Variants of a nanobody against a pyrophosphokinase

The target was 2-amino-4-hydroxy-6-hydroxymethyldihydropteridine pyrophosphokinase from Pseudomonadota.

Target sequence: MKLAYVALGANLGDPIATVRAAIEALAALPGHRLKAVSSLYRTAPVGLLGQPDFINAVVALETPLLPESLLAELFAIEARFGRQRGIRNAPRTLDLDLLFHGDSHSDDPRLTLPHPRMHERAFVLAPLAEIAPAFILPGHGPITGLLDACADQGIERLPATALAA

Starting nanobody, numbered sequentially along the chain: QLQLVESGGGLVQPGGSLRLSCEASGSDFGGYLMAWYRQAPGKQRELVAWINYFGITDYADSVKGRFTISRDNAKNTVYLQMNSLRPEDTAIYYCAAEKKDLRDYTEHWGKGTPVTVSS

All structures and binding outcomes here were predicted by computation, and experiments might show otherwise.

1. The first design changed binder Arg103 to Leu in CDR3. The arginine had hydrogen-bonded to target Thr43, Asn56 and the Ala44 backbone, and lain against target Phe54 and Phe123. In the predictions, the edit appeared neutral, and the starting nanobody remained the incumbent, the best design so far. Leucine kept only the two aromatic contacts, suggesting that arginine's hydrogen bonds brought little net benefit.

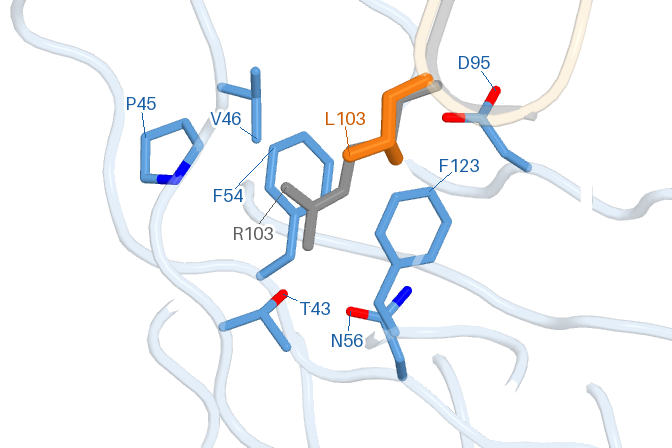
Arg103 to Leu near target Thr43, Phe54, Asn56 and Phe123, with the old side chain gray, the new one orange and target residues blue. These views use one predicted model apiece and draw its polar contacts as dashes; the text counts only contacts that most of the models share.

2. Binder Phe54 to Asp in CDR2 was paired with Lys100 to Arg in CDR3. The phenylalanine had touched target Glu68, Arg110 and Leu111, while the lysine had formed salt bridges with target Glu78 and Asp97 and hydrogen-bonded to the Leu96 backbone. Judged against the incumbent, the pair conferred diminished predicted binding. No reliable complex emerged. Placing aspartate near target Glu68 may have exchanged packing for repulsion, although neither edit was tested alone.

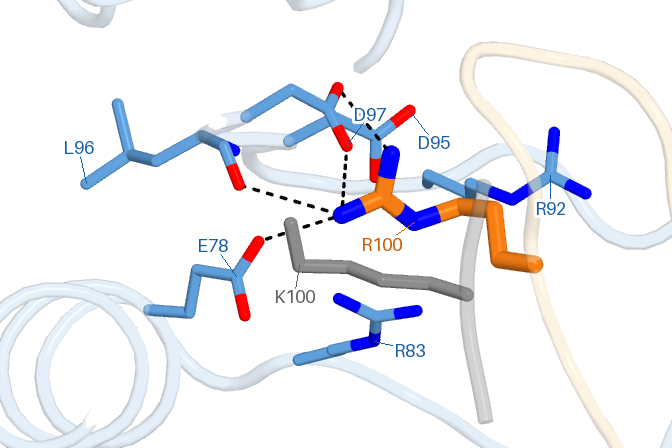
Lys100 to Arg near target Glu78, Leu96 and Asp97.

3. This design combined Gly31 to Leu in CDR1 with Arg103 to Asn. The glycine had only grazed target Arg110, and the arginine had made the contacts described in design 1. The variant was predicted to outperform the incumbent, and both edits were kept. Leucine rested against target Pro109 and Arg110, while asparagine retained target Phe54, Phe123 and a hydrogen bond to Asn56. Added nonpolar contact or a better fit at 103 may have helped, even though binder Asp101 now lay near the like-charged target Asp97.

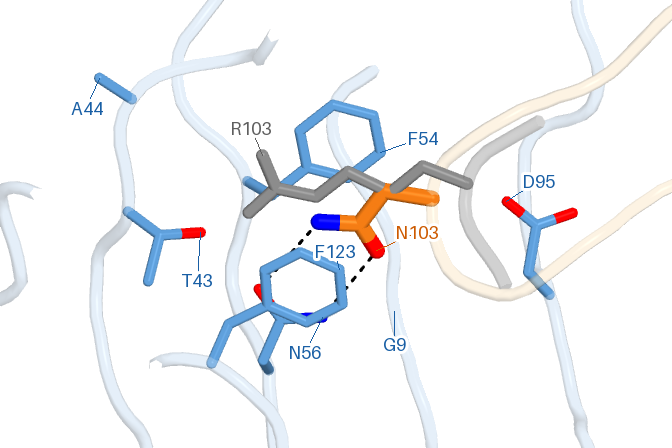
Arg103 to Asn near target Thr43, Phe54, Asn56 and Phe123.

4. Ile56 to Val in CDR2 and Glu98 to Asp in CDR3 each removed one carbon. The isoleucine had touched target Ala72, and the glutamate had formed a salt bridge with target Arg92. The prediction was that these edits weakened binding. The binder could not be placed with confidence; perhaps one or both shorter side chains failed to reach their partners.

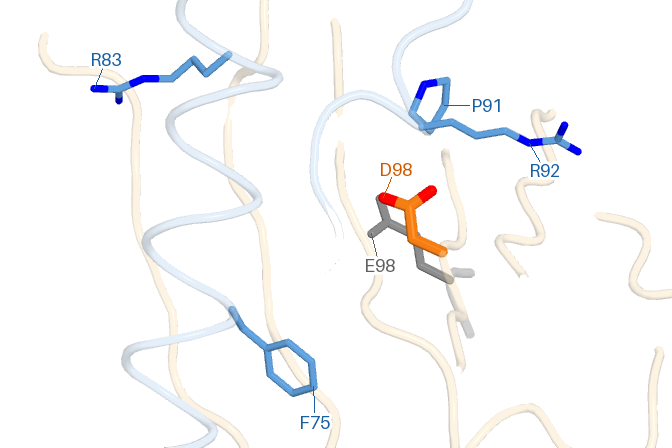
Glu98 to Asp near target Phe75, Arg83 and Arg92.

5. Asn103 to Val replaced the amide that had hydrogen-bonded to target Asn56 beside target Phe54 and Phe123. Applied to the incumbent, the edit yielded a far looser predicted binder, with no dependable bound structure. Leucine had been tolerated here without hydrogen bonds, so valine's branching next to the backbone was a likelier cause than lost polarity alone.

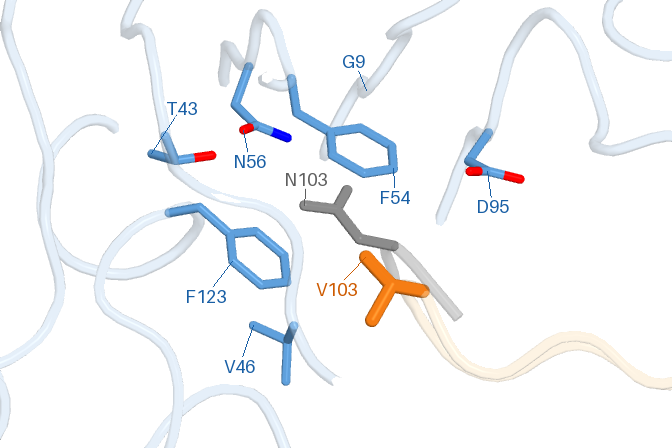
Asn103 to Val near target Phe54, Asn56 and Phe123.

6. Tyr53 to Pro in CDR2 accompanied Tyr105 to His in CDR3. Binder Tyr53 had contacted target Leu71 and Arg110, hydrogen-bonding to the latter through its own backbone, and binder Tyr105 had leaned on target Arg92. In the predictions, the pair appeared to boost binding greatly, and both edits were carried forward. Proline kept both interactions with target Arg110 but lost Leu71, while histidine still touched target Arg92. These contacts did not explain the gain, though proline may have stiffened its loop in a favorable shape.

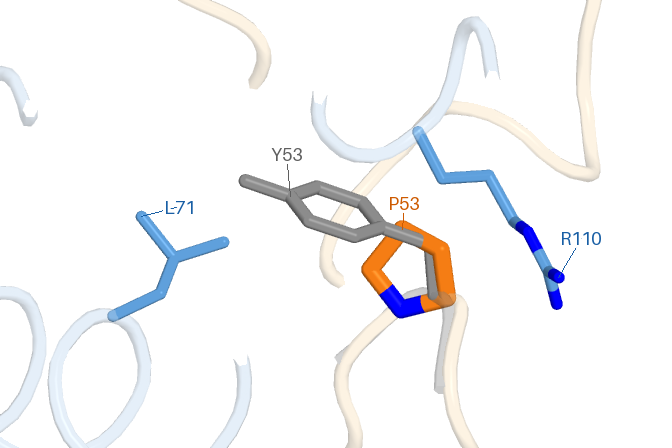
Tyr53 to Pro near target Leu71 and Arg110.

7. Asp101 to Ile removed a CDR3 carboxylate that had sat near target Asp97, hydrogen-bonded to target His115 and formed a salt bridge with target Arg117. Relative to the incumbent, the edit conferred diminished predicted binding. Isoleucine merely rested on target Arg117. Elsewhere, binder Leu102 reached that arginine and binder Glu107 paired with target Arg92, while binder Ile56 lost target Glu68. The aspartate's polar bonds apparently outweighed any repulsion it suffered.

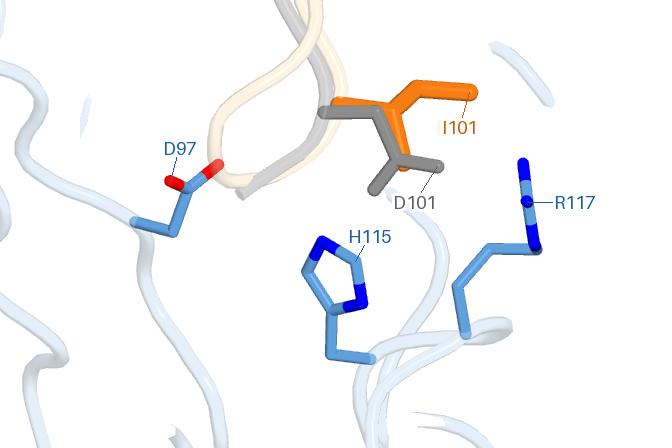
Asp101 to Ile near target Asp97, His115 and Arg117.

8. Ile56 to Leu moved the branch in a side chain that had touched target Glu68 and Ala72. The resulting design was predicted to underperform the incumbent. Leucine reached only target Ala72, suggesting that this helical surface called for isoleucine's shape as well as its nonpolar character.

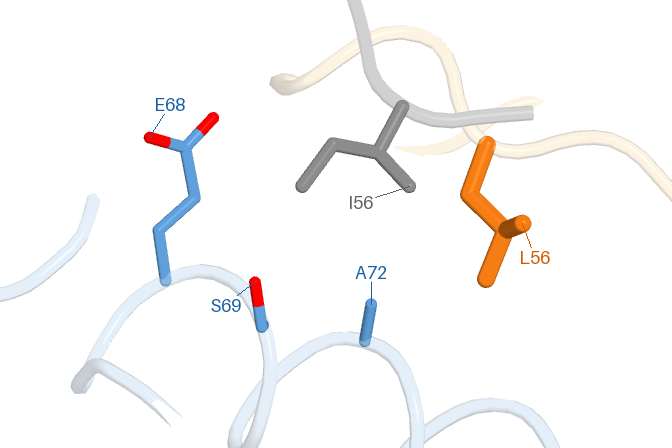
Ile56 to Leu near target Glu68, Ser69 and Ala72.

9. Leu33 to Ile altered a CDR1 residue that had lain against target Phe75. The prediction was that binding stayed about the same, and the edit was not kept. Isoleucine met the same ring, and binder Glu98 gained a salt bridge with target Arg85. Either aliphatic shape seemed adequate to cover the aromatic surface.

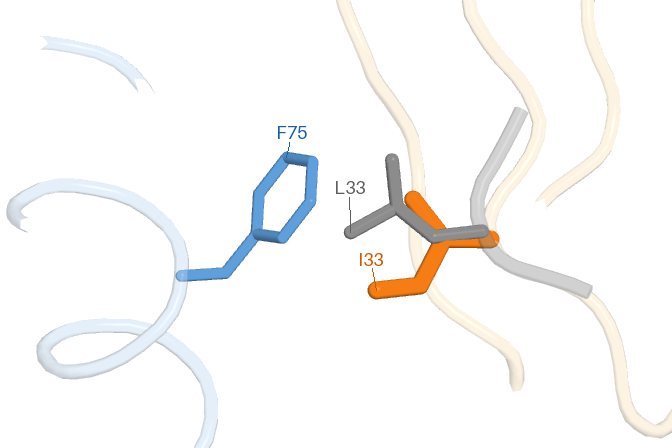
Leu33 to Ile near target Phe75.

10. Lys100 to Tyr and Asp101 to Ala removed adjacent charges. The lysine had engaged target Glu78, Asp95 and the Leu96 backbone, and the aspartate had bonded to target His115 and Arg117. Together the edits yielded a far looser predicted binder than the incumbent. No trustworthy arrangement of the complex was found, plausibly because neither replacement could form a salt bridge.

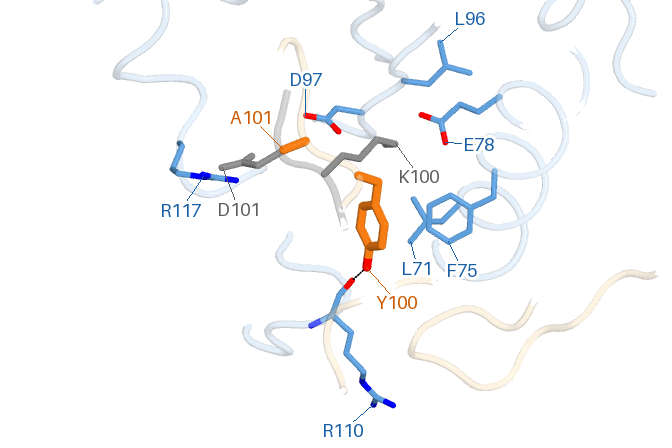
Lys100 to Tyr and Asp101 to Ala near target Glu78, Leu96, Asp97 and Arg117.

11. Lys100 to Arg was combined with Asn103 to Pro. The lysine had made the contacts just described, and the asparagine had met target Phe54, Asn56 and Phe123. As modelled, the pair appeared to compromise binding. Arginine kept the bonds to target Glu78 and Leu96 but approached the positive target Arg83. Proline touched target Val46 and Phe123 without bonding to Asn56, and binder Leu102 lost its backbone hydrogen bond to target Asp97. Repulsion, a distorted loop or both could have been responsible.

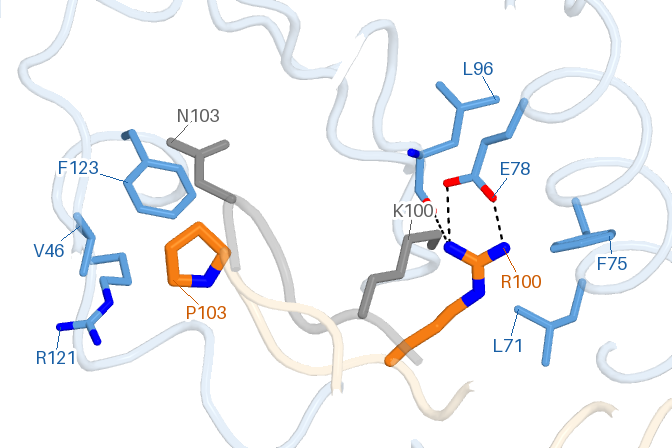
Lys100 to Arg and Asn103 to Pro near target Val46, Glu78, Leu96 and Phe123.

12. Asn103 to His changed the residue that had lain against target Phe54 and Phe123 and hydrogen-bonded to target Asn56. Judged against the incumbent, the edit conferred improved predicted binding and was adopted. Histidine had the same partners, so the contacts alone did not explain the gain. Its flat ring may have fitted the aromatic pair better while preserving the hydrogen bond.

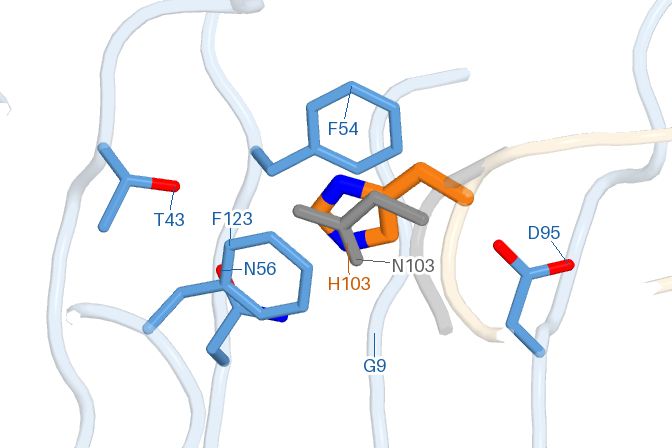
Asn103 to His near target Phe54, Asn56 and Phe123.

13. Binder Phe54 to Gln came with Glu107 to Asn in CDR3. The phenylalanine had nestled among target Glu68, Arg110 and Leu111, whereas the glutamate had only brushed target Asn89 and Arg92. This design was predicted to fall far below the incumbent, and its binding geometry was uncertain. Loss of the aromatic ring seemed the likelier cause, consistent with design 2, but neither design isolated it.

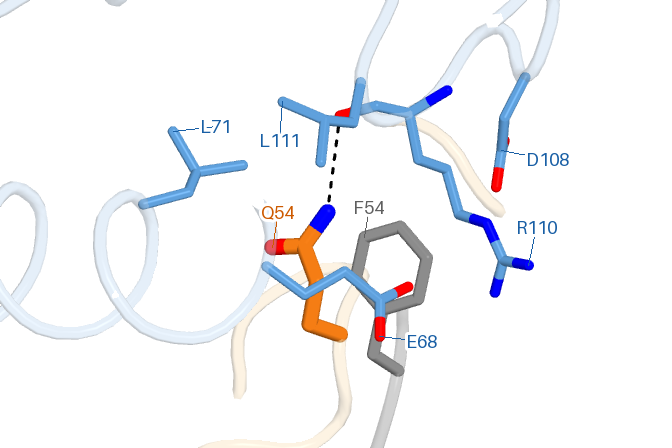
Binder Phe54 to Gln near target Glu68, Arg110 and Leu111.

14. His105 to Phe replaced a ring that, in the incumbent, had touched target Arg92 and Asp95 and hydrogen-bonded to the latter. The prediction was that the edit weakened binding. Phenylalanine kept only target Arg92, although binder Leu102 gained contact with target Arg121. The probable cost was the ring nitrogen, which could donate a hydrogen bond to the carboxylate.

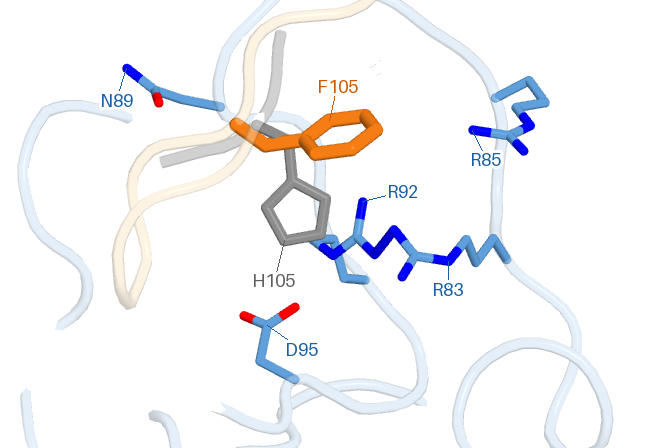
His105 to Phe near target Arg92 and Asp95.

15. Ile56 to Ser was paired with Lys100 to Tyr. The isoleucine had touched target Glu68 and Ala72, and the lysine had bonded to target Glu78, Asp97 and the Leu96 backbone. Applied to the incumbent, the edits yielded a much looser predicted binder. Serine scarcely reached target Ala72, tyrosine lay against target Arg92, and binder His105 lost its hold on target Asp95. Lost packing and lost charge pairing may both have contributed.

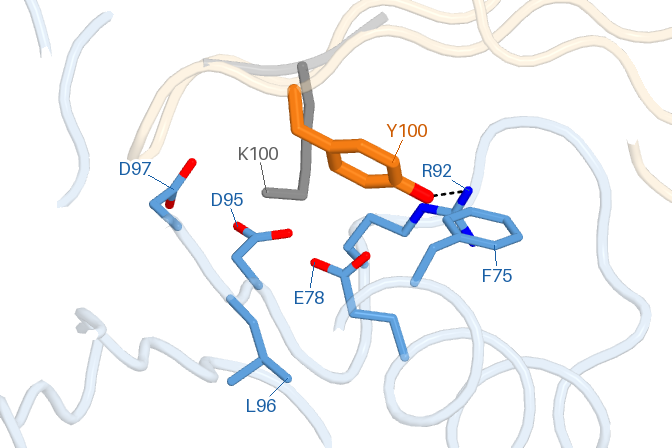
Lys100 to Tyr near target Glu78, Arg92, Asp95 and Asp97.

16. Pro53 to Tyr restored the starting residue where proline had touched target Arg110 and made a backbone hydrogen bond to it. In the predictions, the edit appeared to compromise binding severely. Tyrosine kept both interactions and regained target Leu71; binder Lys100 gained target Asp95, and binder Leu102 lost target Val124. This single edit showed that proline mattered in its own right. The contacts offered no clear reason, leaving loop rigidity as a plausible one.

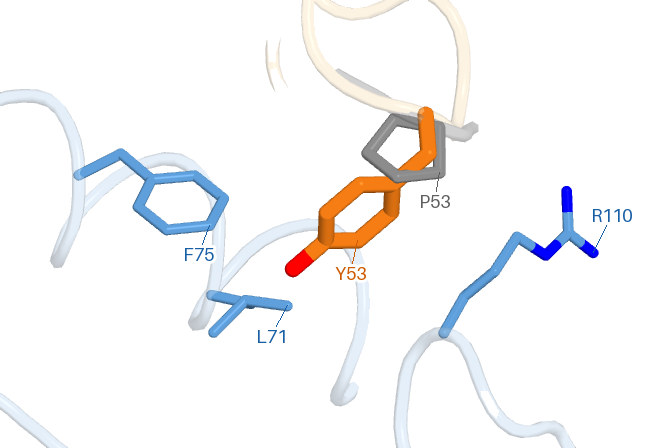
Pro53 to Tyr near target Leu71, Phe75 and Arg110.

The best overall was design 12, which was predicted to bind far better than the starting nanobody and had a confidently modelled interface. It carried Gly31 to Leu, Tyr53 to Pro, Arg103 to His and Tyr105 to His.

Final sequence: QLQLVESGGGLVQPGGSLRLSCEASGSDFGLYLMAWYRQAPGKQRELVAWINPFGITDYADSVKGRFTISRDNAKNTVYLQMNSLRPEDTAIYYCAAEKKDLHDHTEHWGKGTPVTVSS

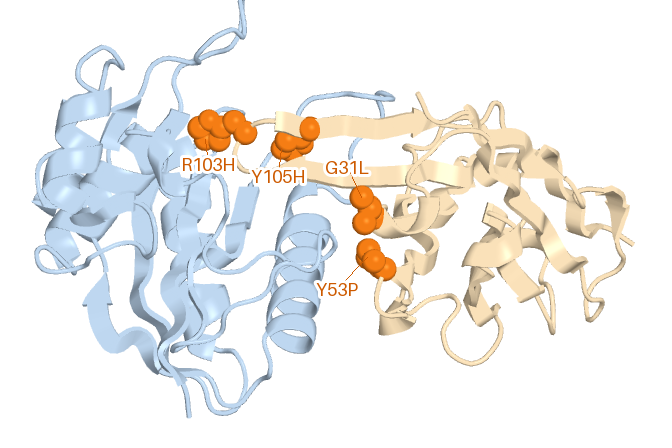
The final complex, with the target pale blue, the binder pale orange and side chains that differ from the start as orange spheres.

Against this target, the predictions favored a largely nonpolar face on CDR1 and CDR2. Binder Pro53 beside target Arg110 had the strongest individual support. Binder Leu31 and Phe54 flanked the same arginine, though these positions were edited only together with others. Binder Ile56 suited target Glu68 and Ala72, while target Phe75 was covered by the unedited binder Trp50 and by either leucine or isoleucine at 33.

In CDR3, the predictions favored matched charges and polar rings: Lys100 for target Glu78 and Asp97, Asp101 for target His115 and Arg117, His103 for target Phe54, Asn56 and Phe123, and His105 for target Arg92 and Asp95. Among single edits to the binder, they disfavored tyrosine at 53, leucine at 56, isoleucine at 101, valine at 103 and phenylalanine at 105. Every paired design that replaced binder Phe54 or Lys100 also lost predicted binding, which made keeping both the safer choice.